Antibody substitutions at the surface of a bacterial globin

The target is a globin from Alphaproteobacteria, possibly one domain of a larger protein. The site is a mostly helical surface where hydrophobic and aromatic side chains lie beside lysines and histidines, with loops contributing as well.

Target sequence: MSDETITLYEAIGGDATVKALTRRFYELMDTLPEAAHCRAVHPPDLSGSEEKFYDYMTGYLGGPPIYMQKRGHPMLRRRHFVAEIGPLERDEWLLCFRRALDETVAHRKLRELIWPPIEKLAFHMQNKE

The binder is an antibody Fv, starting from these heavy and light chains: VH: QVQLQQSGPRLVRPSQTLSLTCAISGDSIYSGHTYWSWIRQSPSRGLEWLGRTDPFLDGLDDYAVSVKSRITVNPDTSRNQFTLQLNSVTPEDTALYYCARTLLATRLGAFDFDYWGQGTLVTVSS VL: QSALTQPASVSGSPGQSITISCTGTSSDIGGNDYVSWYQQHPDKAPKVLLYEVSKRPSGVSSRFSGSKSGNTASLTISGLQAEDQADYHCSSLVNDFTWVFGGGTKLTVL

Modelled complex:
Amino acid sequence: MSDETITLYEAIGGDATVKALTRRFYELMDTLPEAAHCRAVHPPDLSGSEEKFYDYMTGYLGGPPIYMQKRGHPMLRRRHFVAEIGPLERDEWLLCFRRALDETVAHRKLRELIWPPIEKLAFHMQNKE
Amino acid sequence: QVQLQQSGPRLVRPSQTLSLTCAISGDSIYSGHTYWSWIRQSPSRGLEWLGRTDPFLDGLDDYAVSVKSRITVNPDTSRNQFTLQLNSVTPEDTALYYCARTLLATRLGAFDFDYWGQGTLVTVSS
Amino acid sequence: QSALTQPASVSGSPGQSITISCTGTSSDIGGNDYVSWYQQHPDKAPKVLLYEVSKRPSGVSSRFSGSKSGNTASLTISGLQAEDQADYHCSSLVNDFTWVFGGGTKLTVL
């Protein structure tokens, strides 16, 4: 029997789970009063943001690298550089992601593998004090 | 099937930059949940993890505190390789350098090094 | 100096069991289960022997076992064989993103 690893993408339920995660993430951002600052730095229509984040998360978790195939290297900090991203926006972003993650990925160990790099990414995207 | 092939100079003068390359075959540097590290080995310190790069997380590489001010690990996705640059070397940087794949996977070989390059002995000497 | 303490050398006779210790702190060995062991033969790169304290990759003999108590991890080799003569290294994840290694243990099979 193979000693091959499976990706986090496969382990959490593949495409269906990534779609649910990214959909829920933006639903929370759009509706939570606690995320108002983070919401304000996003376009009025979140569908483009949701599509880009779905593409990114799919590849990041070990699924097909569709973000890179469509858009090239992510360069996430440079692509967010024109927006003011301070601690409020970062923390609210993380709040939305944490809740979406808890609601869509049932297995605790899988959530523990996903969360720390995402938290680190959110701090990396901050460009204001 | 995965192979890591190292290249670079074996002699570097003090105060200069040590530069090594690790070429990957049988895998993509842009594989999800696969991270790419440099590790060195010397008689006095044993194995020492130096740093890693994560191609998906631009600017979020991690480095050992002992070398953090002097080190960069860079991916080159177009050539399917990654590099080590260690600035301002001293004779204490003389070591056998390895590149290695860092597996972050749910079969829980996560956080270990499953494939290693062949090693490059780098001497730092006048 | 290495972050994790291992004996510099151990020895045993064929057929016997030996144990190699790896001692750290609550920040590494004591703080998580991402402790690995590597076997390294002369002039070869290390090869993962155990991960997550006691788990064996496919192809690793059940003669190799691991455990952890407090801040000390242990590798036990039973039924010692000549090909077990090698260096053995422990490692631990720290802060989710970095690694520390032991100083290594040279095993001699007499």

Residues are numbered sequentially along each chain rather than by an antibody scheme. Binder residues are marked heavy or light, and unmarked residues belong to the target. All structures here are computed, and so is every verdict on whether binding rises, falls or holds; nothing is measured.

In the starting model, CDR-H1 meets L8, Y60 and M68, while CDR-H2 reaches from Y56 to H124. CDR-H3 lies against the target's N-terminal stretch, K109 and L113, and CDR-L3 covers P116 and P117. Each step alters the working design, meaning the best so far, and is compared with it.

Step 1. Heavy T106S and heavy F111Y, both in CDR-H3, reduce predicted binding. Heavy T106 originally rests against L8, A11 and L110, and heavy F111 against L113. Removing a methyl group and adding a hydroxyl both make the loop more polar, which may suit these nonpolar partners poorly. The variant cannot be placed reliably, however, so its contacts are unknown.

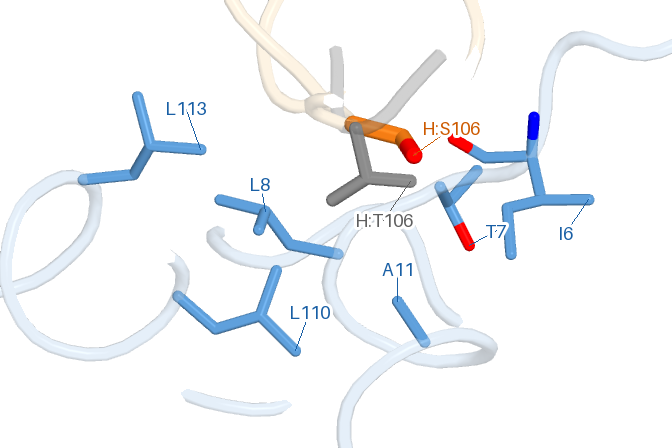
Heavy T106S is shown near L8, A11 and L110, with the old side chain gray, the new one orange and target residues blue. Here and below, any dashes link polar atoms that lie close in one sampled model; the text goes by what most predictions agree on, which may be fewer bonds.

Step 2. With heavy D58Q in CDR-H2 and light F97D in CDR-L3, the antibody is expected to be a much weaker binder. Heavy D58 lies against H73 and M75 and hydrogen-bonds to H124 through its backbone, while light F97 covers P116, P117 and K120. No dependable model of the new complex emerges. Aromatic rings stack well on prolines, so losing one is a plausible cost, though either substitution could be responsible.

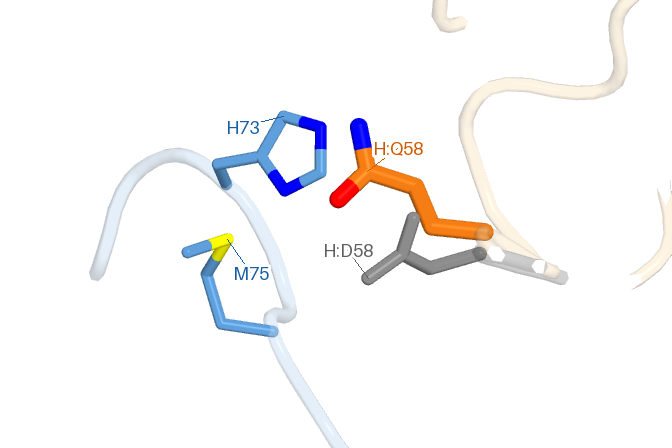
Heavy D58Q appears beside H73 and M75.

Step 3. Heavy L103D and heavy L108P enter CDR-H3, and predicted binding is sharply reduced. Beforehand, heavy L103 only grazes T5 and heavy L108 leans on K109. A new charge and a backbone-restricting proline could disturb the loop's shape, but the variant's position is too uncertain to confirm this. The starting antibody remains the working design.

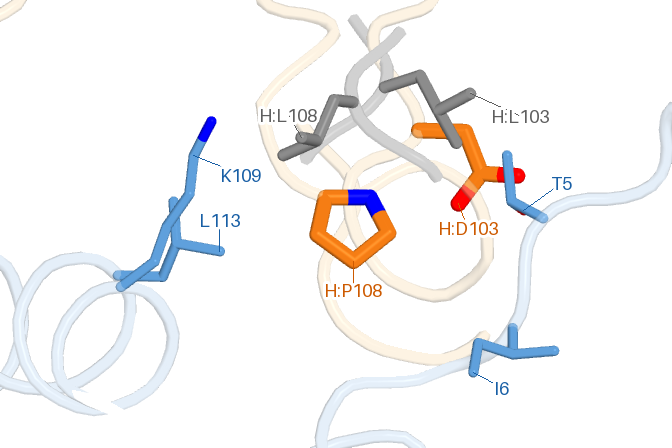
Heavy L108P and heavy L103D are drawn near T5, K109 and L113, with the variant superimposed on the earlier design's pose.

Step 4. Pairing heavy S31A in CDR-H1 with light D96R in CDR-L3 improves predicted binding. Heavy position 31 makes no lasting target contact in either form. Light R96 keeps the aspartate's contact with P116 and adds a hydrogen bond to the backbone of E112, as a long hydrogen-bond donor can. Elsewhere, heavy Y30 gains a hydrogen bond to H73 and heavy L57 loses its packing against L121. The arginine offers the more visible explanation, but it is not tested alone. Both substitutions are carried forward.

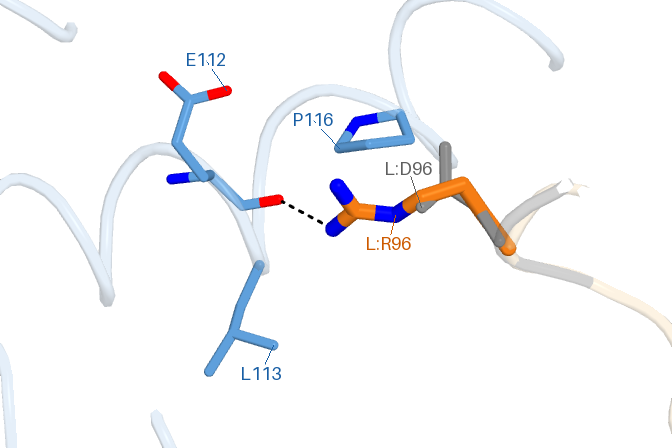
Light D96R is shown with E112, L113 and P116.

Step 5. Light P57G in CDR-L2 together with light F97D is expected to give a weaker binder. Light position 57 loses a faint contact with E4. Light D97 forms a salt bridge with K120 but gives up the ring's packing across P116, P117 and K120. An exposed ion pair may be poor compensation for that nonpolar surface, although the glycine could also matter.

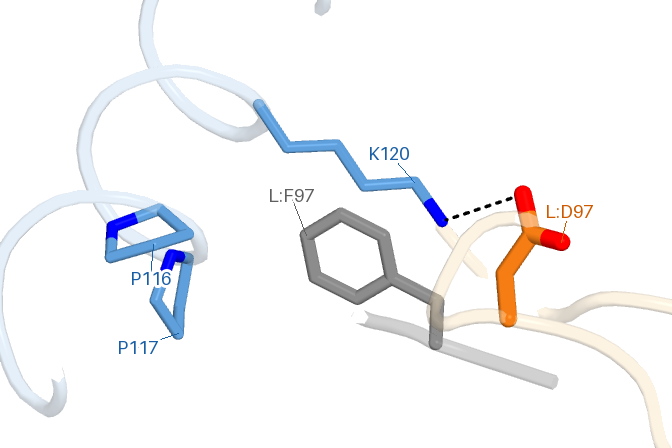
Light F97D is drawn alongside P116, P117 and K120.

Step 6. Heavy H33M is made alone in CDR-H1, and predicted binding is improved. In the working design, the histidine contacts L8 and Y60, and its backbone hydrogen-bonds to that of Y60. Methionine preserves all this and also reaches L61. A flexible, nonpolar side chain probably fits this leucine and tyrosine patch better than a polar ring does. Heavy M33 joins the working design.

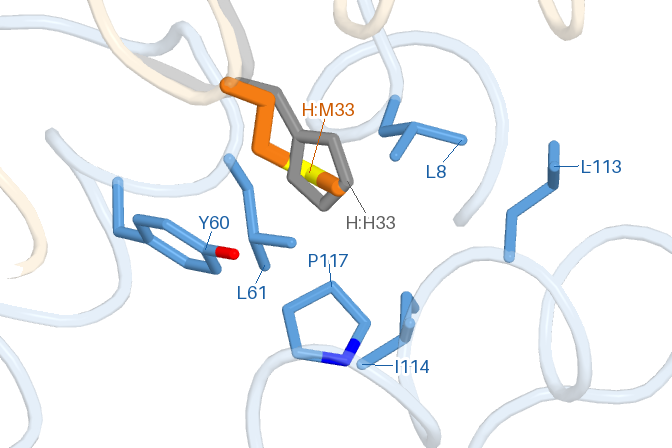
Heavy H33M is shown among L8, Y60, L61 and L113.

Step 7. Heavy M33K combined with light R96Y reduces predicted binding. The lysine still lies against L8, Y60 and L61, but the backbone hydrogen bond with Y60 disappears and a charge now sits among hydrophobic neighbours. The tyrosine rests on P116 without the arginine's bond to the E112 backbone. Either loss could contribute, and neither substitution is kept.

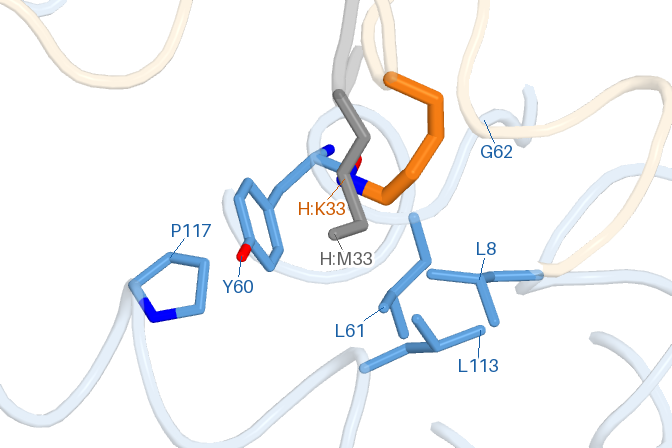
Heavy M33K appears with L8, Y60, L61 and P117.

Step 8. The variant carrying heavy G32Y in CDR-H1 and heavy G59Q in CDR-H2 is expected to be a far weaker binder. Heavy G32 sits just within reach of the target's G59, Y60 and G62, and heavy G59 brushes H124. Glycine permits close approaches and backbone angles that larger residues cannot easily match. That may explain the drop, but the variant yields no trustworthy structure in which to check it.

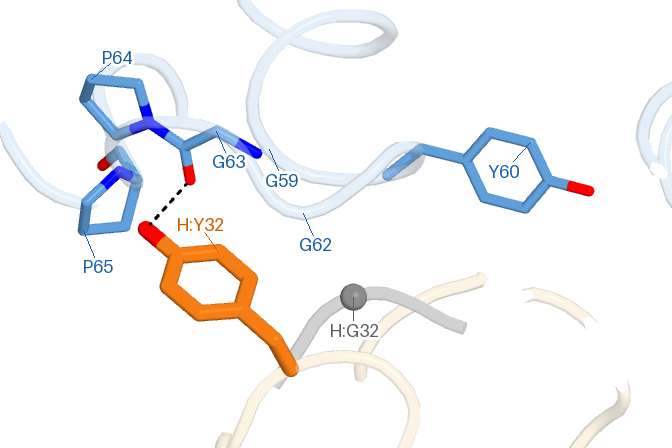
Heavy G32Y is shown next to the target's G59, Y60 and G62.

Step 9. Light E52D, in CDR-L2, leaves predicted binding essentially unchanged. The glutamate forms a salt bridge with K109, whereas the shorter aspartate hardly reaches it. This suggests that the bridge adds little, as is common for ion pairs competing with water. The working design retains light E52.

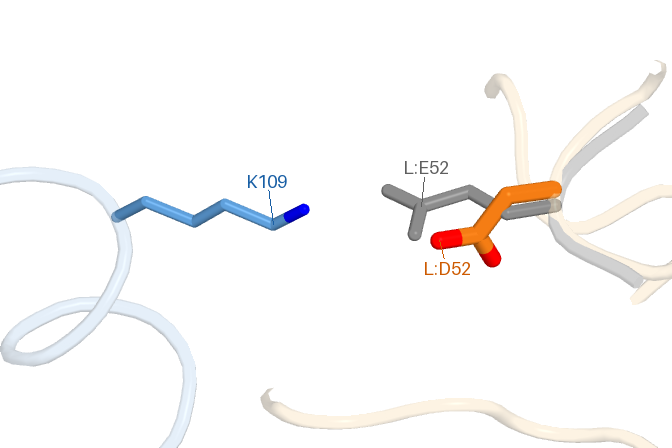
Light E52D is drawn beside K109.

Step 10. With heavy D54E and heavy L60I in CDR-H2, the antibody is expected to be a stronger binder. Heavy D54 scarcely meets Y60, but glutamate, longer by a methylene, hydrogen-bonds to it. Heavy I60 covers K120, L121 and H124, as the leucine does. Nearby, heavy D58 gains packing and a side-chain hydrogen bond with H124, while light R96 shifts its bond from the backbone of E112 to that of L113. Added reach and a resettled loop may both help, and their shares cannot be separated. Both substitutions are carried forward.

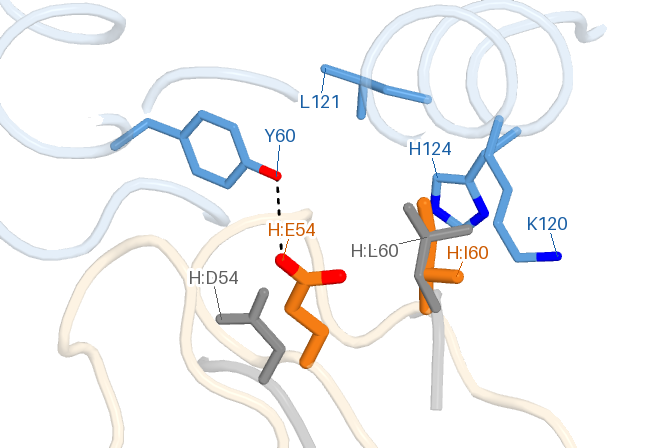
Heavy L60I and heavy D54E are shown with Y60, K120, L121 and H124.

Step 11. Heavy M33R on its own reduces predicted binding. The arginine keeps the contacts with L8 and Y60, including the backbone bond, and adds hydrogen bonds to Y60 and the L113 backbone. It loses L61, however, and light R96 loses both its own bond to L113 and its packing against P117. The arginines may compete for that backbone, and burying a charge here probably costs more than the new bonds repay. Heavy M33 stays.

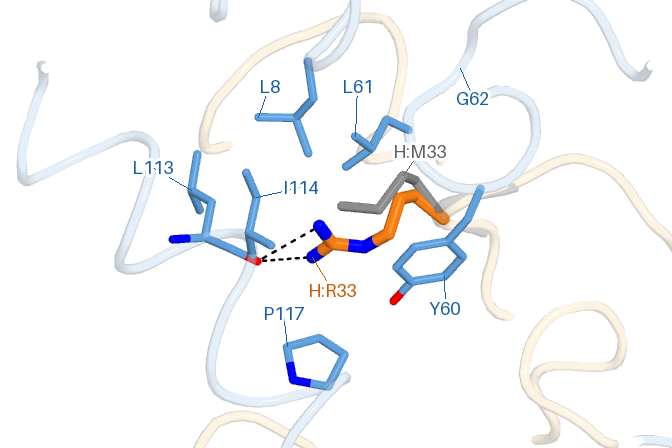
Heavy M33R is drawn among L8, Y60, L61, L113 and P117.

Step 12. After the single substitution light F97A, predicted binding is greatly reduced. Alanine makes no persistent contact where the ring spans P116, P117 and K120. Neighbouring light R96 also lets go of L113 and P117, and a new contact between heavy T77 and H73 does not make up the difference. The phenylalanine thus appears both to supply packing and to steady its loop, consistent with the declines in the steps containing light F97D.

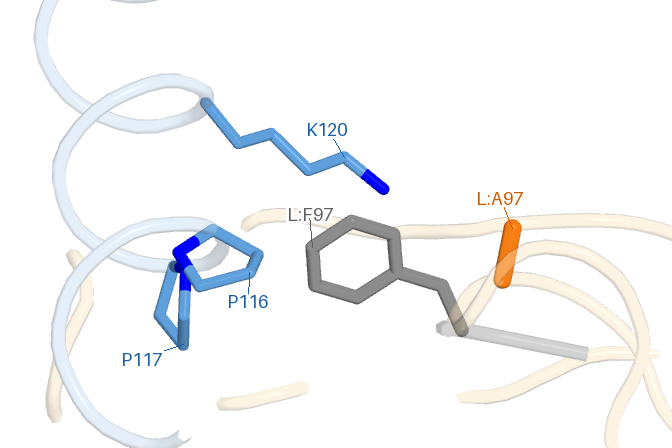
Light F97A appears with P116, P117 and K120.

Step 13. Heavy Y30D in CDR-H1 plus heavy L108N in CDR-H3 is expected to make a much weaker binder. The tyrosine lies across M68, H73 and P74, whereas the aspartate retains only M68. Heavy position 108 touches the target lightly in both forms. The hydrogen bonds from heavy E54 to Y60 and light R96 to L113 vanish, as does the packing of heavy D58 against H124. Heavy P55 and heavy A105 gain backbone bonds to H73 and T7, respectively. Lost aromatic coverage and a shifted interface are plausible causes, though neither substitution is isolated.

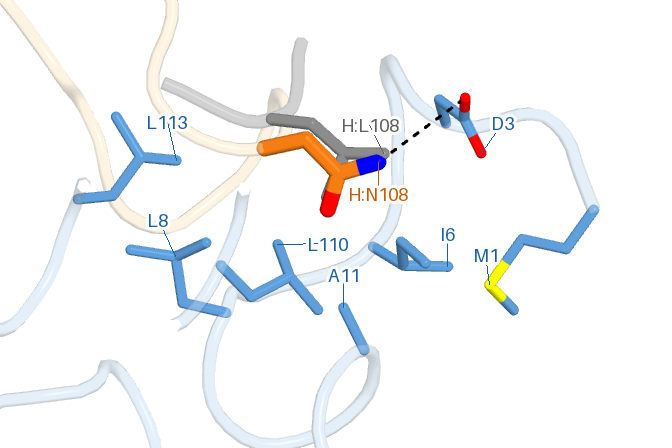
Heavy L108N is shown near I6, L8, A11, L110 and L113.

Step 14. Heavy E54A and light R96S together reduce predicted binding. Alanine cannot hydrogen-bond to Y60, and serine merely skims P116, losing the arginine's hold on P117 and the L113 backbone. Heavy F56 also loses its packing against the target's Y56 and G59. The result suggests that side-chain reach matters at one or both positions, and the working design is retained.

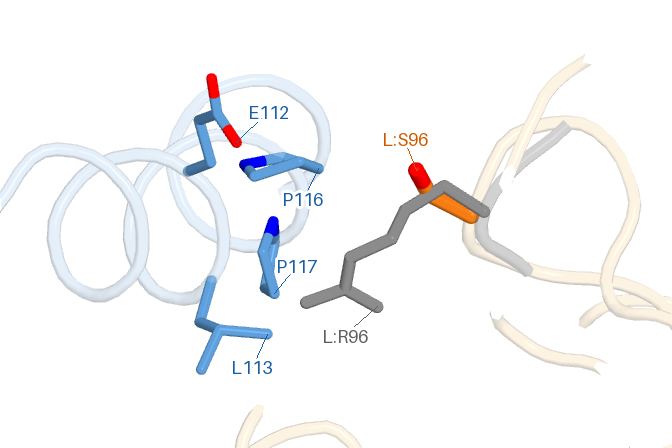
Light R96S is drawn with E112, L113, P116 and P117.

The best design overall is the one from step 10, carrying heavy S31A, H33M, D54E and L60I, and light D96R. Its interface is modelled with confidence, and it is expected to be a much stronger binder than the starting antibody.

Final sequence: VH: QVQLQQSGPRLVRPSQTLSLTCAISGDSIYAGMTYWSWIRQSPSRGLEWLGRTEPFLDGIDDYAVSVKSRITVNPDTSRNQFTLQLNSVTPEDTALYYCARTLLATRLGAFDFDYWGQGTLVTVSS VL: QSALTQPASVSGSPGQSITISCTGTSSDIGGNDYVSWYQQHPDKAPKVLLYEVSKRPSGVSSRFSGSKSGNTASLTISGLQAEDQADYHCSSLVNRFTWVFGGGTKLTVL

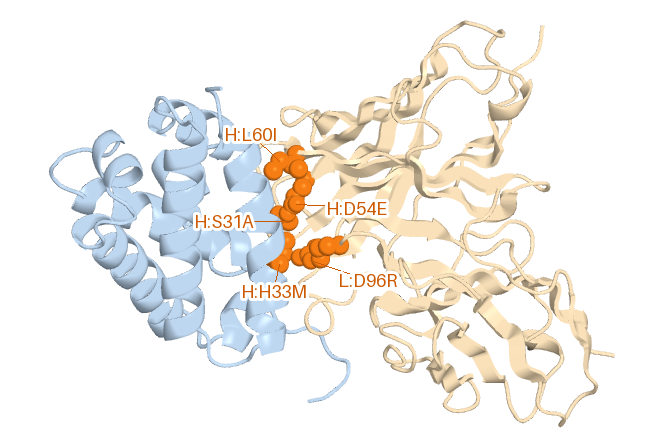
The whole final complex is shown with the target pale blue, the binder pale orange and side chains that differ from the start as orange spheres.

Against this target, the predictions favor nonpolar packing supported by polar side chains long enough to reach their partners. The clearest preferences are an aromatic ring at light 97, over P116, P117 and K120, and an uncharged, flexible side chain at heavy 33, against L8, Y60 and L61. Evidence from paired substitutions also supports tyrosine at heavy 30 across M68, H73 and P74, glutamate at heavy 54 for Y60, and arginine at light 96 for the backbone around E112 and L113. Heavy F56, L57 and I60 provide further hydrophobic contact in the model.

The predictions disfavor a positive charge at heavy 33 and a small or acidic residue at light 97. More tentatively, they argue against enlarging the glycines at heavy 32 and 59 or making CDR-H3 more polar. The salt bridge to K109 appears dispensable, and a new polar bond seems a poor trade when it costs well-fitted hydrophobic packing.